Antibody variants against a Microviridae nonstructural protein

The target, a nonstructural protein from Microviridae, is shown here whole or in part: MNHVMITILDRAAGAYSRPSFYAATGQAIRQFQDEINRADKDNVLFAHPDDFDLYELGSFDDNTGAFKLLDKPRQIAIGKQLKTGAQQ

The starting antibody Fv, numbered sequentially along its heavy chain (HC) and light chain (LC), is: VH: EVQLLESGGGLVQPGGSLRLSCAASGFTFSSYAMSWVRQAPGKGLEWVSAISWKRGYTYYADSVKGRFTISRDNSKNTLYLQMNSLRAEDTAVYYCVKDGYFKLPFPLPAMDSWGRGTTVTVSS VL: QSVLTQPPSVSEAPGQRVTIACSGSSSNIGIMAVSWYQQLPGKAPTLLIYYNNRRASGVSDRFSGSKSGTSASLAISGLQSEDEADYYCAAFDLLTFKDVFGGGTKVTVL

This is the structural model for those sequences.
Amino acid sequence: MNHVMITILDRAAGAYSRPSFYAATGQAIRQFQDEINRADKDNVLFAHPDDFDLYELGSFDDNTGAFKLLDKPRQIAIGKQLKTGAQQ
Amino acid sequence: EVQLLESGGGLVQPGGSLRLSCAASGFTFSSYAMSWVRQAPGKGLEWVSAISWKRGYTYYADSVKGRFTISRDNSKNTLYLQMNSLRAEDTAVYYCVKDGYFKLPFPLPAMDSWGRGTTVTVSS
Amino acid sequence: QSVLTQPPSVSEAPGQRVTIACSGSSSNIGIMAVSWYQQLPGKAPTLLIYYNNRRASGVSDRFSGSKSGTSASLAISGLQSEDEADYYCAAFDLLTFKDVFGGGTKVTVL
């Protein structure tokens, strides 16, 4: 079974976080949006949504243990645009 | 304040088993990935295992894969490490580690809180 | 040994600046966020820096982090005796799918 490998880019730091696995990118986007909007003093995504974007890195086959990376990370969501109450 | 309290270390013979526990408080345990990191006497830090905030994803260093099992009980705010088939090279202080805040199956970019450690000694 | 390479030790006089290099590869430091940990003698490690250059809560602005290519650096300005500790860099390695640490650097204040 293939899982989508998803990470978060901190644009201020120019770095990606440790990847996570989802069945599909839509699930990752929903969870990312929920976290962007969850108020908590330790939640850096809530505090600085303008710094963070969601990227797909590739896929993982849980039968073989094989990772397959994309040629380059692909942006799938922008944290700034997912903040509740944001005006366009 | 975050507190992580390890227990279950001790002296054990090679081939033996131990179960480490880590009692967590001061944060929403169920929202964070957790890890075990060990440090052999006079040596540096070695990542051992990680578990997502949900129990579906677990990861292990090659040196412990197949012998150690990480688990968590979110209702008890407790992280576990079952260690079987112990070897002399598993002798270390074992730290319970909270990863950075984020509800993903994998630990986030930093290990932001560490317990005091529990000592495991594997010796004949 | 350690996947990330750090010098075993560095030393400098009080008030001066030290830097600690951490060399990795394209599969870890080159693409992934770097964190730094301080371990005081006899104590558990504590987080200093995450996401290459963000300071953890309560960490002095005398500590700074940076990354260029596959190498990261921790700088300590205004060196004080309480900065004597072991310092570890860490990152995730995307090829091996594991967290990796540097071997640690002992900072000595002369």
């Amino acid at each position: 079974m293939n899982h989508v490998m998803i990470t978060i880019l901190d644009r201020a730091a120019g770095a990606y976080s440790r990847p996570s696995f989802y069945a599909a990118t839509g699930q990752a986007i929903r969870q990312f949006q929920d976290e962007i909007n969850r108020a908590d003093k330790d939640n850096v995504l809530f505090a600085h949504p303008d710094d963070f974007d969601l990227y797909e890195l590739g896929s993982f086959d849980d039968n073989t243990g094989a990772f397959k990376l994309l040629d380059k990370p692909r942006q799938i969501a922008i944290g700034k645009q997912l903040k509740t109450g944001a005006q366009q | 304040e975050v507190q992580l309290l390890e227990s279950g270390g001790g002296l054990v013979q090679p081939g033996g088993s131990l179960r480490l526990s880590c009692a967590a408080s001061g944060f929403t345990f169920s929202s964070y990935a957790m890890s075990w990191v060990r440090q052999a006497p006079g040596k540096g830090l070695e990542w051992v295992s990680a578990i997502s905030w949900k129990r579906g994803y677990t990861y292990y260093a090659d040196s412990v894969k197949g012998r150690f099992t990480i688990s968590r009980d979110n209702s008890k705010n407790t992280l576990y490490l079952q260690m079987n088939s112990l070897r002399a090279e598993d002798t270390a202080v074992y730290y319970c580690v909270k990863d950075g805040y984020f509800k993903l199956p994998f630990p986030l970019p930093a290990m932001d809180s560490w317990g005091r450690g529990t000592t495991v000694t594997v010796s004949s | 040994q350690s996947v990330l390479t750090q010098p075993p030790s560095v030393s400098e006089a009080p008030g001066q600046r030290v830097t600690i290099a951490c060399s990795g590869s394209s599969s870890n430091i080159g693409i992934m966020a770097v964190s730094w940990y301080q371990q005081l003698p006899g104590k558990a490690p504590t987080l200093l820096i995450y996401y290459n250059n963000r300071r953890a809560s309560g960490v002095s602005d005398r500590f700074s982090g940076s990354k260029s290519g596959t190498s990261a650096s921790l700088a300590i300005s205004g060196l004080q005796s309480e900065d004597e500790a072991d310092y570890y860099c860490a990152a995730f390695d995307l090829l091996t799918f594991k967290d990796v640490f540097g071997g640690g650097t002992k900072v000595t204040v002369l």

Every structure and outcome here is a computed prediction, unconfirmed by experiment.

Problem: Do HC Y32H, HC Y59I and LC R54Y reduce binding to the target?

Solution: No, predicted binding holds, and the starting design remains the incumbent. In CDR-L2, LC R54 forms salt bridges with target D10 and D51, whereas tyrosine hydrogen-bonds to D10 and rests on V44, perhaps compensating. HC 59 loses most of its contact with target F21, and HC 32 makes no lasting contact either way.

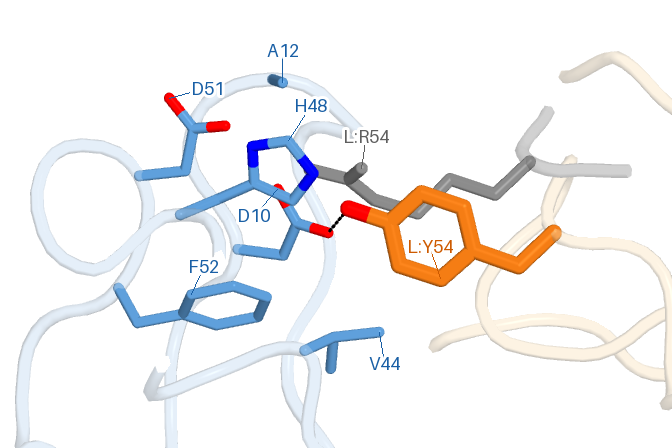
LC R54Y near target D10, V44 and D51, with the old side chain gray, the new one orange and target residues blue. Only one of the repeated predictions is pictured each time, with dashes for its possible hydrogen bonds; only those that persist from model to model count as bonds in the text.

Problem: Do HC K54S, HC L104D and LC N53I strengthen binding?

Solution: Yes, they are predicted to strengthen it, and this variant becomes the incumbent. LC I53 lies against target A12 and A13, small nonpolar residues that asparagine only grazed. In CDR-H3, HC 104 leaves target I8, while HC F106 moves from R18 and P19 to the helix residues Q31 and F32. HC 54 stays clear of the target. No substitution can be credited alone.

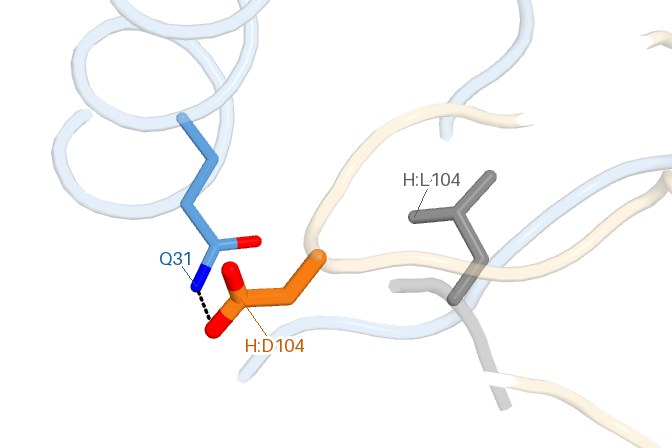
HC L104D near target Q31, with the old binder overlaid on the new pose.

Problem: Does the HC L108K variant enhance binding?

Solution: No, it reduces predicted binding and is dropped. This CDR-H3 leucine has no lasting target contact in the incumbent, and the lysine variant cannot be placed reliably, so contacts do not explain the loss.

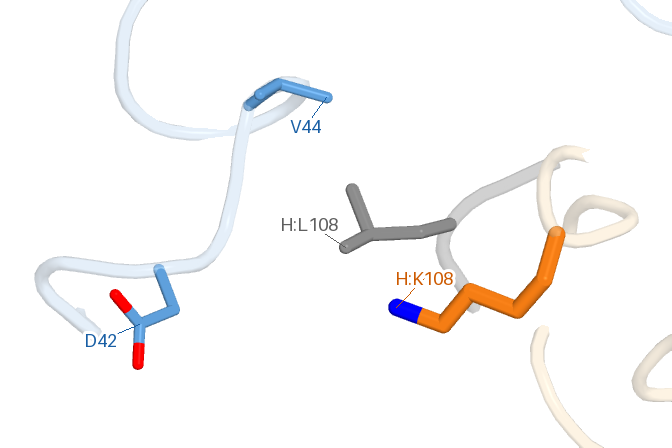
HC L108K near target D42 and V44.

Problem: Estimate whether HC Y57F improves, impairs or maintains binding.

Solution: It likely improves binding in the model, and is carried forward. This CDR-H2 ring loses its hydrogen bond to target H3 but still nestles against H3, F21 and F60. That aromatic patch may suit a ring with no hydroxyl to bury.

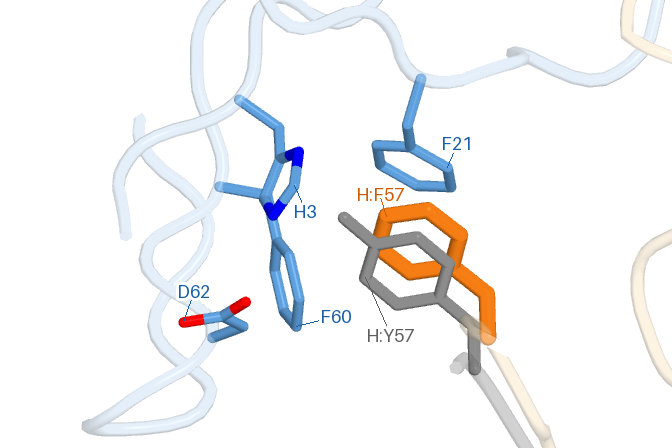
HC Y57F beside target H3, F21 and F60.

Problem: Do HC F102Y, LC M32I and LC N52I reduce binding?

Solution: Yes, they reduce predicted binding, so the incumbent stays. The pose shifts, and HC 102 loses target I8, V44 and L45, a greasy cluster that may disfavor a hydroxyl. LC 32 moves from target Y16 to S17, and LC 52 trades its hydrogen bond to the A13 backbone for contact with A15. Their separate effects are unknown.

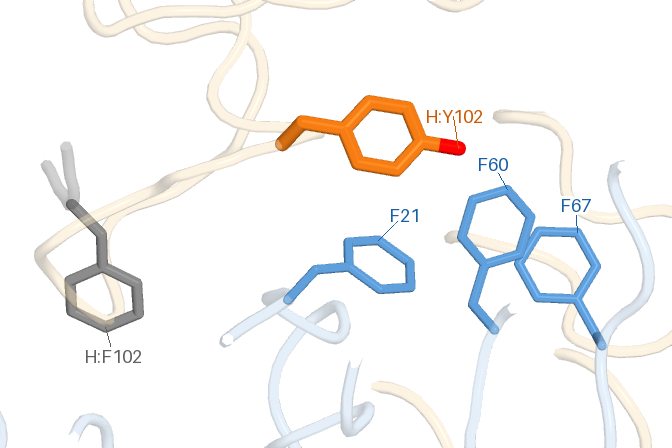
HC F102Y with target F21, F60 and F67, the old binder overlaid on the new pose.

Problem: Do HC Y101T, HC P107V and LC R54I strengthen binding?

Solution: No, predicted binding gets much weaker, and none is kept. No reliable pose emerges. In the incumbent, HC Y101 touches target D42, HC P107 lies along R18 to S20, and LC R54 pairs with D10 and D51. Isoleucine offers those acids neither charge nor a hydrogen bond, and losing proline may loosen CDR-H3.

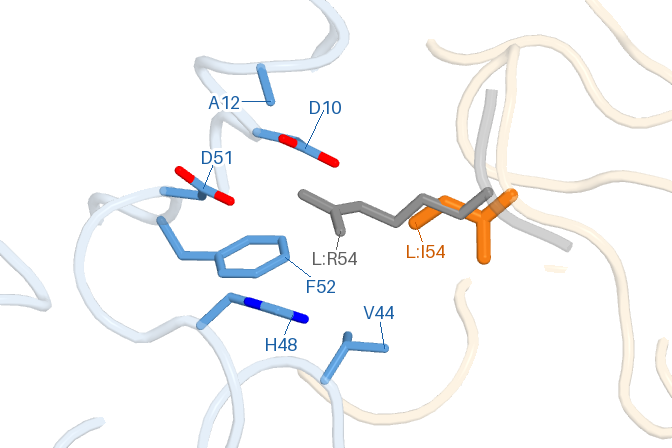
LC R54I near target D10, D51 and F52.

Problem: Does the variant with HC F102L, HC P105L and LC L95I enhance binding?

Solution: No, it reduces computed binding and is set aside. The smaller HC L102 leaves target I8, V44 and L45 and only brushes E35, a plausible cost. HC 105 still touches target Y22 and Q31, but its backbone hydrogen bond moves from S20 to Y22. LC 95 makes no lasting contact as either residue.

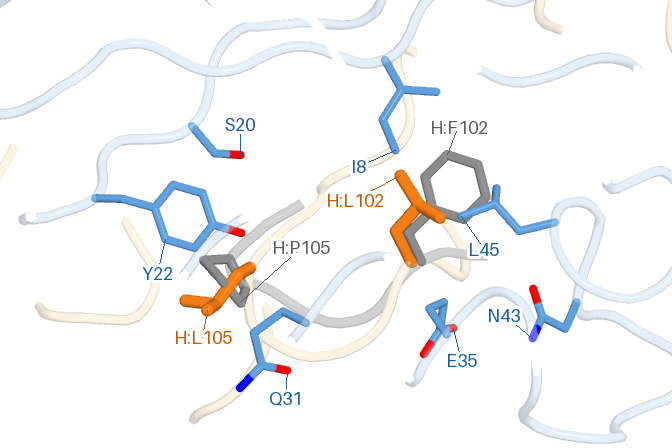
HC P105L and F102L among target I8, Y22, Q31, E35 and L45.

Problem: Estimate whether HC W53H, F57Y and P105L improve, impair or maintain binding.

Solution: They likely impair modelled binding, and the incumbent stands. HC Y57 regains its hydrogen bond to target H3 but loses F60, consistent with the earlier preference for phenylalanine. HC L105 reaches target F32 and gives up its backbone bond to S20, while HC F102 slips off V44 and L45. HC 53 remains out of contact.

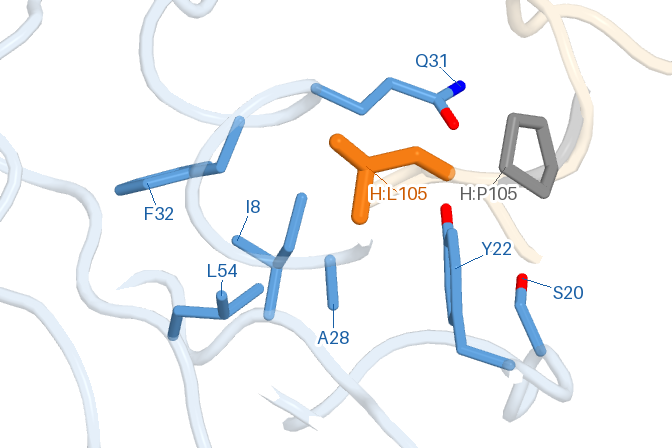
HC P105L near target S20, Y22, Q31 and F32.

Problem: Do LC I31L, Y50M and F97Y reduce binding?

Solution: Yes, predicted binding falls sharply, and all are discarded. The variant has no dependable pose, leaving the cause open. In the incumbent, LC I31 pairs backbone to backbone with target Y16, and the framework residue LC Y50 skims V44. In CDR-L3, LC F97 sits on target M5, P19, F21 and F67, where a buried hydroxyl could be costly.

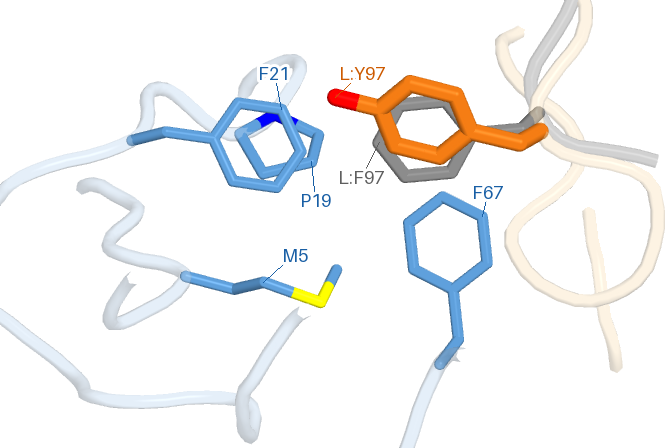
LC F97Y near target M5, P19, F21 and F67.

Problem: Does LC M32R strengthen binding?

Solution: No, predicted binding gets far weaker, so methionine stays. It rests on target Y16, between the CDR-L1 residues that pair with that strand. The arginine variant has no trustworthy pose. Its charge may be unwelcome so close to target R18.

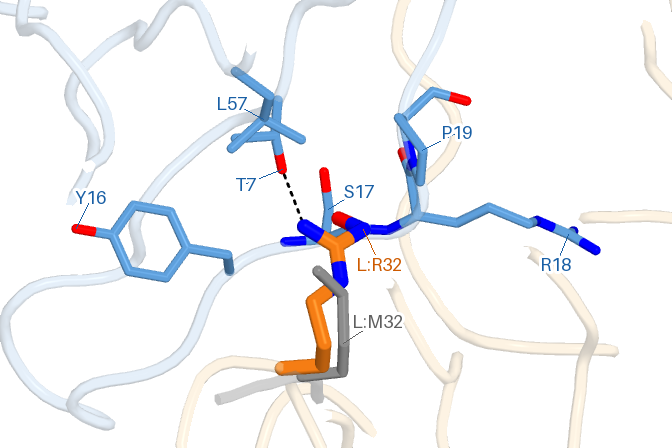
LC M32R near target Y16, S17 and R18.

Problem: Does the HC P105L variant enhance binding?

Solution: No, it greatly reduces predicted binding and is not kept. Leucine adds contact with target I8 and L54, but the backbone bond to S20 passes to HC D104, and HC F102 loses V44 and L45. In this incumbent, proline may hold CDR-H3 in a shape that serves its neighbors.

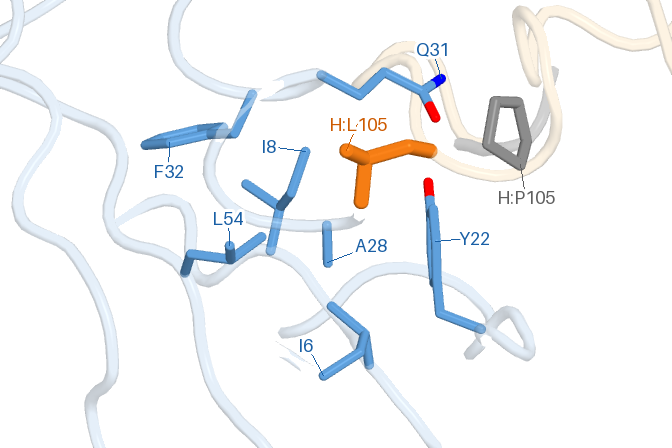
HC P105L near target I8, Y22, Q31 and L54, with the old binder overlaid on the new pose.

Problem: Estimate whether HC W53H improves, impairs or maintains binding.

Solution: It likely maintains modelled binding, and the incumbent is unchanged. Neither ring at this CDR-H2 position steadily touches the target. The earlier loss with HC W53H therefore probably came from the accompanying substitutions.

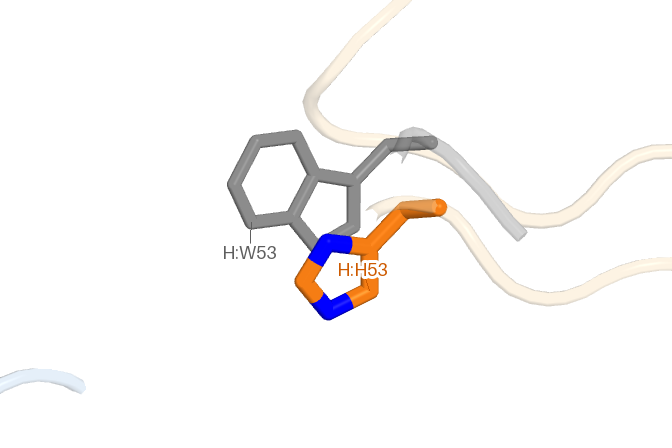
HC W53H, with no target residue close enough to draw.

Problem: Do HC F102L, HC P105L and LC N52V reduce binding?

Solution: No, they increase predicted binding and form the new incumbent. LC V52 keeps touching target A13 without asparagine's hydrogen bond. HC L102 again only brushes target E35, HC L105 adds I8, and HC Y101 gains a hydrogen bond to the R18 backbone. The same HC pair fared worse alongside LC L95I, which points to LC N52V helping in this combination, perhaps because valine suits the alanine-rich target loop.

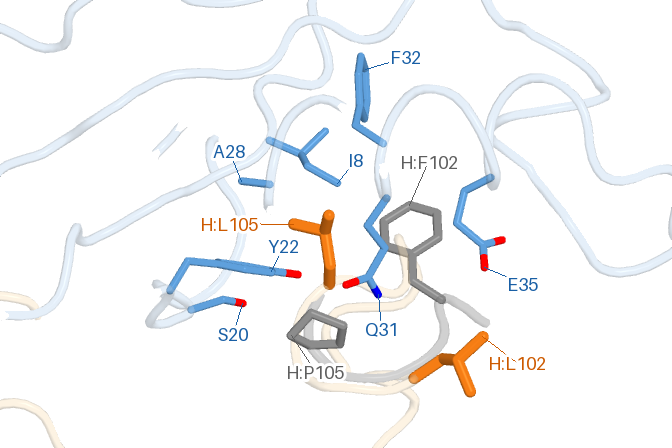
HC P105L and F102L near target I8, Y22, Q31 and E35.

Problem: Do HC Y101L, HC D104L and LC F97K strengthen binding?

Solution: Yes, they strengthen computed binding, and all are carried forward. HC 101 and 104 give up hydrogen bonds to target R18 and S20, but HC L102 reaches L45, and HC K103 touches R38 and bonds through its backbone to E35. LC K97 leaves target M5 and F21, keeps F67 and hydrogen-bonds to the G65 backbone, as suits a long chain with a polar tip. The gain may reflect a reseated CDR-H3, the lysine or both.

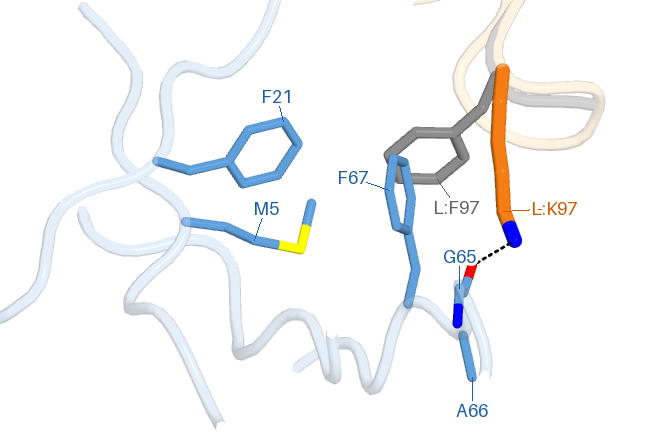
LC F97K near target F21, G65 and F67.

Problem: Does the variant with HC D99Y, LC I31L and LC I53V enhance binding?

Solution: No, it sharply reduces predicted binding and is dropped. HC Y99 touches target R18 but cannot replace aspartate's salt bridge, a likely cost. The shorter LC V53 loses target A12. LC L31 keeps its contacts with target Y16, though this substitution also appeared in an earlier large loss.

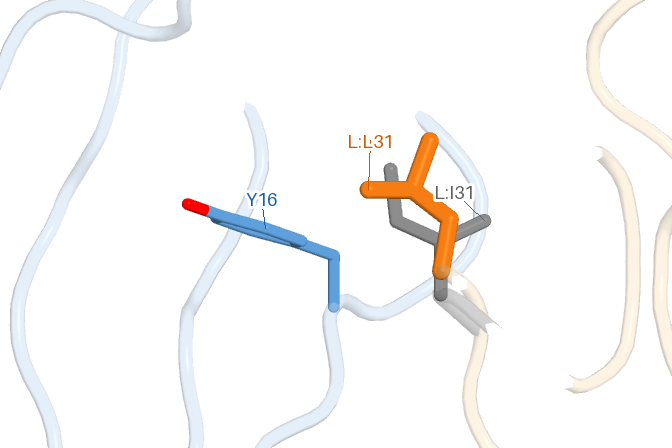
LC I31L beside target Y16.

Problem: Estimate whether HC F57Y, HC P107S and LC R54K improve, impair or maintain binding.

Solution: They likely impair modelled binding severely, so the incumbent remains. HC Y57 loses target H3. LC K54 keeps the salt bridges to target D10 and D51 but loses V44, while HC S107 gains a backbone bond to R18. These modest changes hardly explain so large a drop, though serine may make CDR-H3 too flexible.

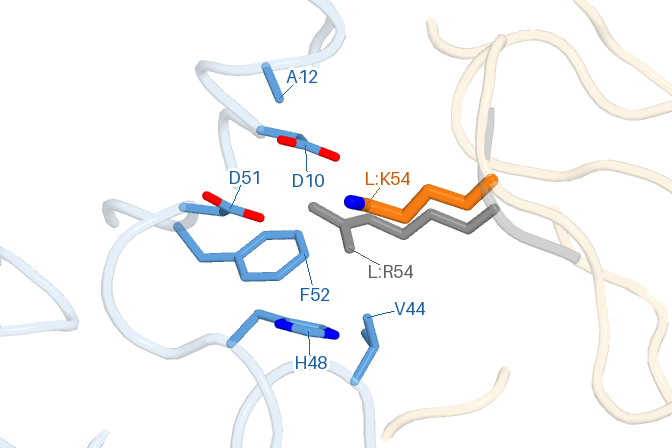
LC R54K near target D10, V44, D51 and F52.

Problem: Do HC F106Y, LC I53S and LC S57Y reduce binding?

Solution: Yes, they reduce predicted binding, and none is adopted. HC 106 leaves a largely hydrophobic pocket of target I6, I8, Q31, F32 and L54 for R18 and S20. The small, polar LC S53 loses target A12 and A13, while LC Y57 picks up K41. Either loss of packing could contribute.

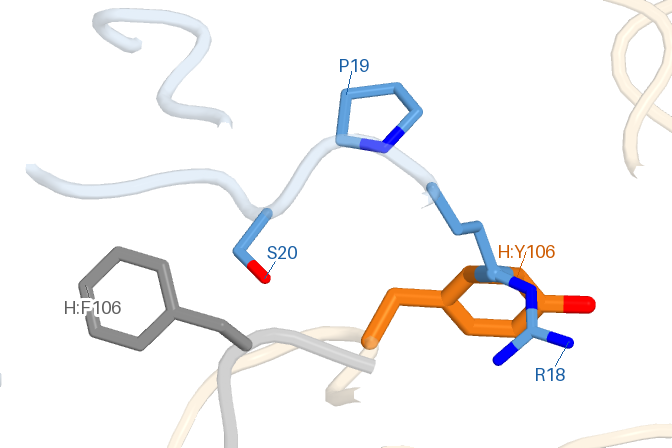
HC F106Y near target R18, P19 and S20, with the old binder overlaid on the new pose.

Problem: Does HC F106D strengthen binding?

Solution: No, predicted binding stays about the same, and phenylalanine is retained. Aspartate gives up that pocket but forms a salt bridge with target R18, which may repay the lost packing. Leaving the pocket is thus not necessarily costly.

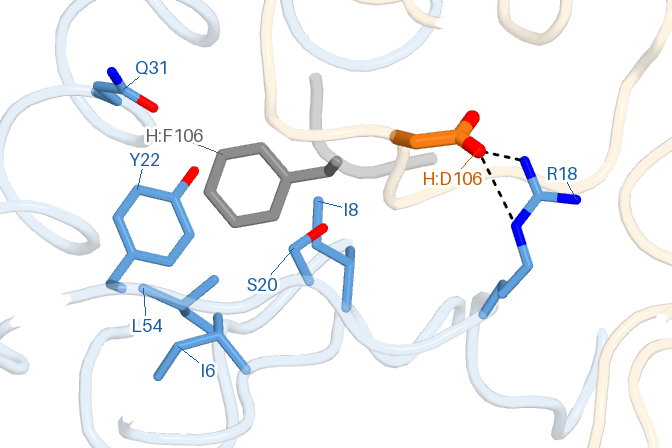
HC F106D with target I8, R18, Q31 and L54.

The best design carries HC K54S, Y57F, Y101L, F102L and P105L, and LC N52V, N53I and F97K, with HC 104 back to leucine. It has a confidently modelled interface and is predicted to bind far better than the start: VH: EVQLLESGGGLVQPGGSLRLSCAASGFTFSSYAMSWVRQAPGKGLEWVSAISWSRGFTYYADSVKGRFTISRDNSKNTLYLQMNSLRAEDTAVYYCVKDGLLKLLFPLPAMDSWGRGTTVTVSS VL: QSVLTQPPSVSEAPGQRVTIACSGSSSNIGIMAVSWYQQLPGKAPTLLIYYVIRRASGVSDRFSGSKSGTSASLAISGLQSEDEADYYCAAFDLLTKKDVFGGGTKVTVL

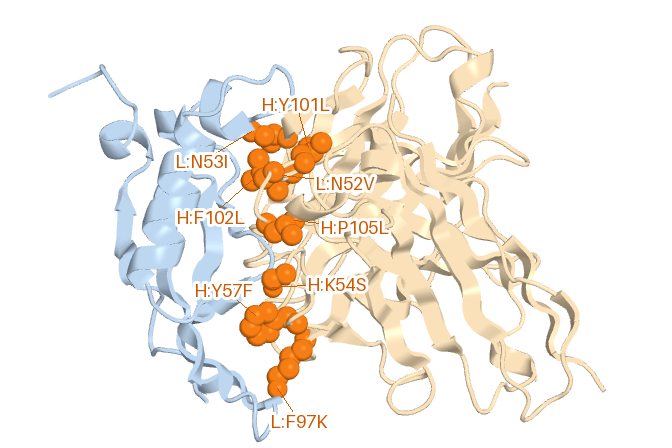
The final complex, with the target pale blue, the binder pale orange and side chains that differ from the start as orange spheres.

The predictions favor a binder that meets target R18 with aspartates at HC 99 and LC 99, and target D10 and D51 with arginine at LC 54, although tyrosine there was tolerated in one combination. They favor phenylalanine at HC 57 against target H3, F21 and F60, and aliphatic residues at LC 52 and 53 over target A12 and A13. LC 31 and 33 pair with the target Y16 backbone, and lysine at LC 97 can reach target G65. HC 106 can either fill the pocket around target I8 and F32 with phenylalanine or engage R18 with aspartate.

The predictions argue against arginine at LC 32, lysine at HC 108 and leucine at HC 105 as a lone substitution. Replacing HC P107 or LC I31 also looks risky, though both were changed only alongside other positions.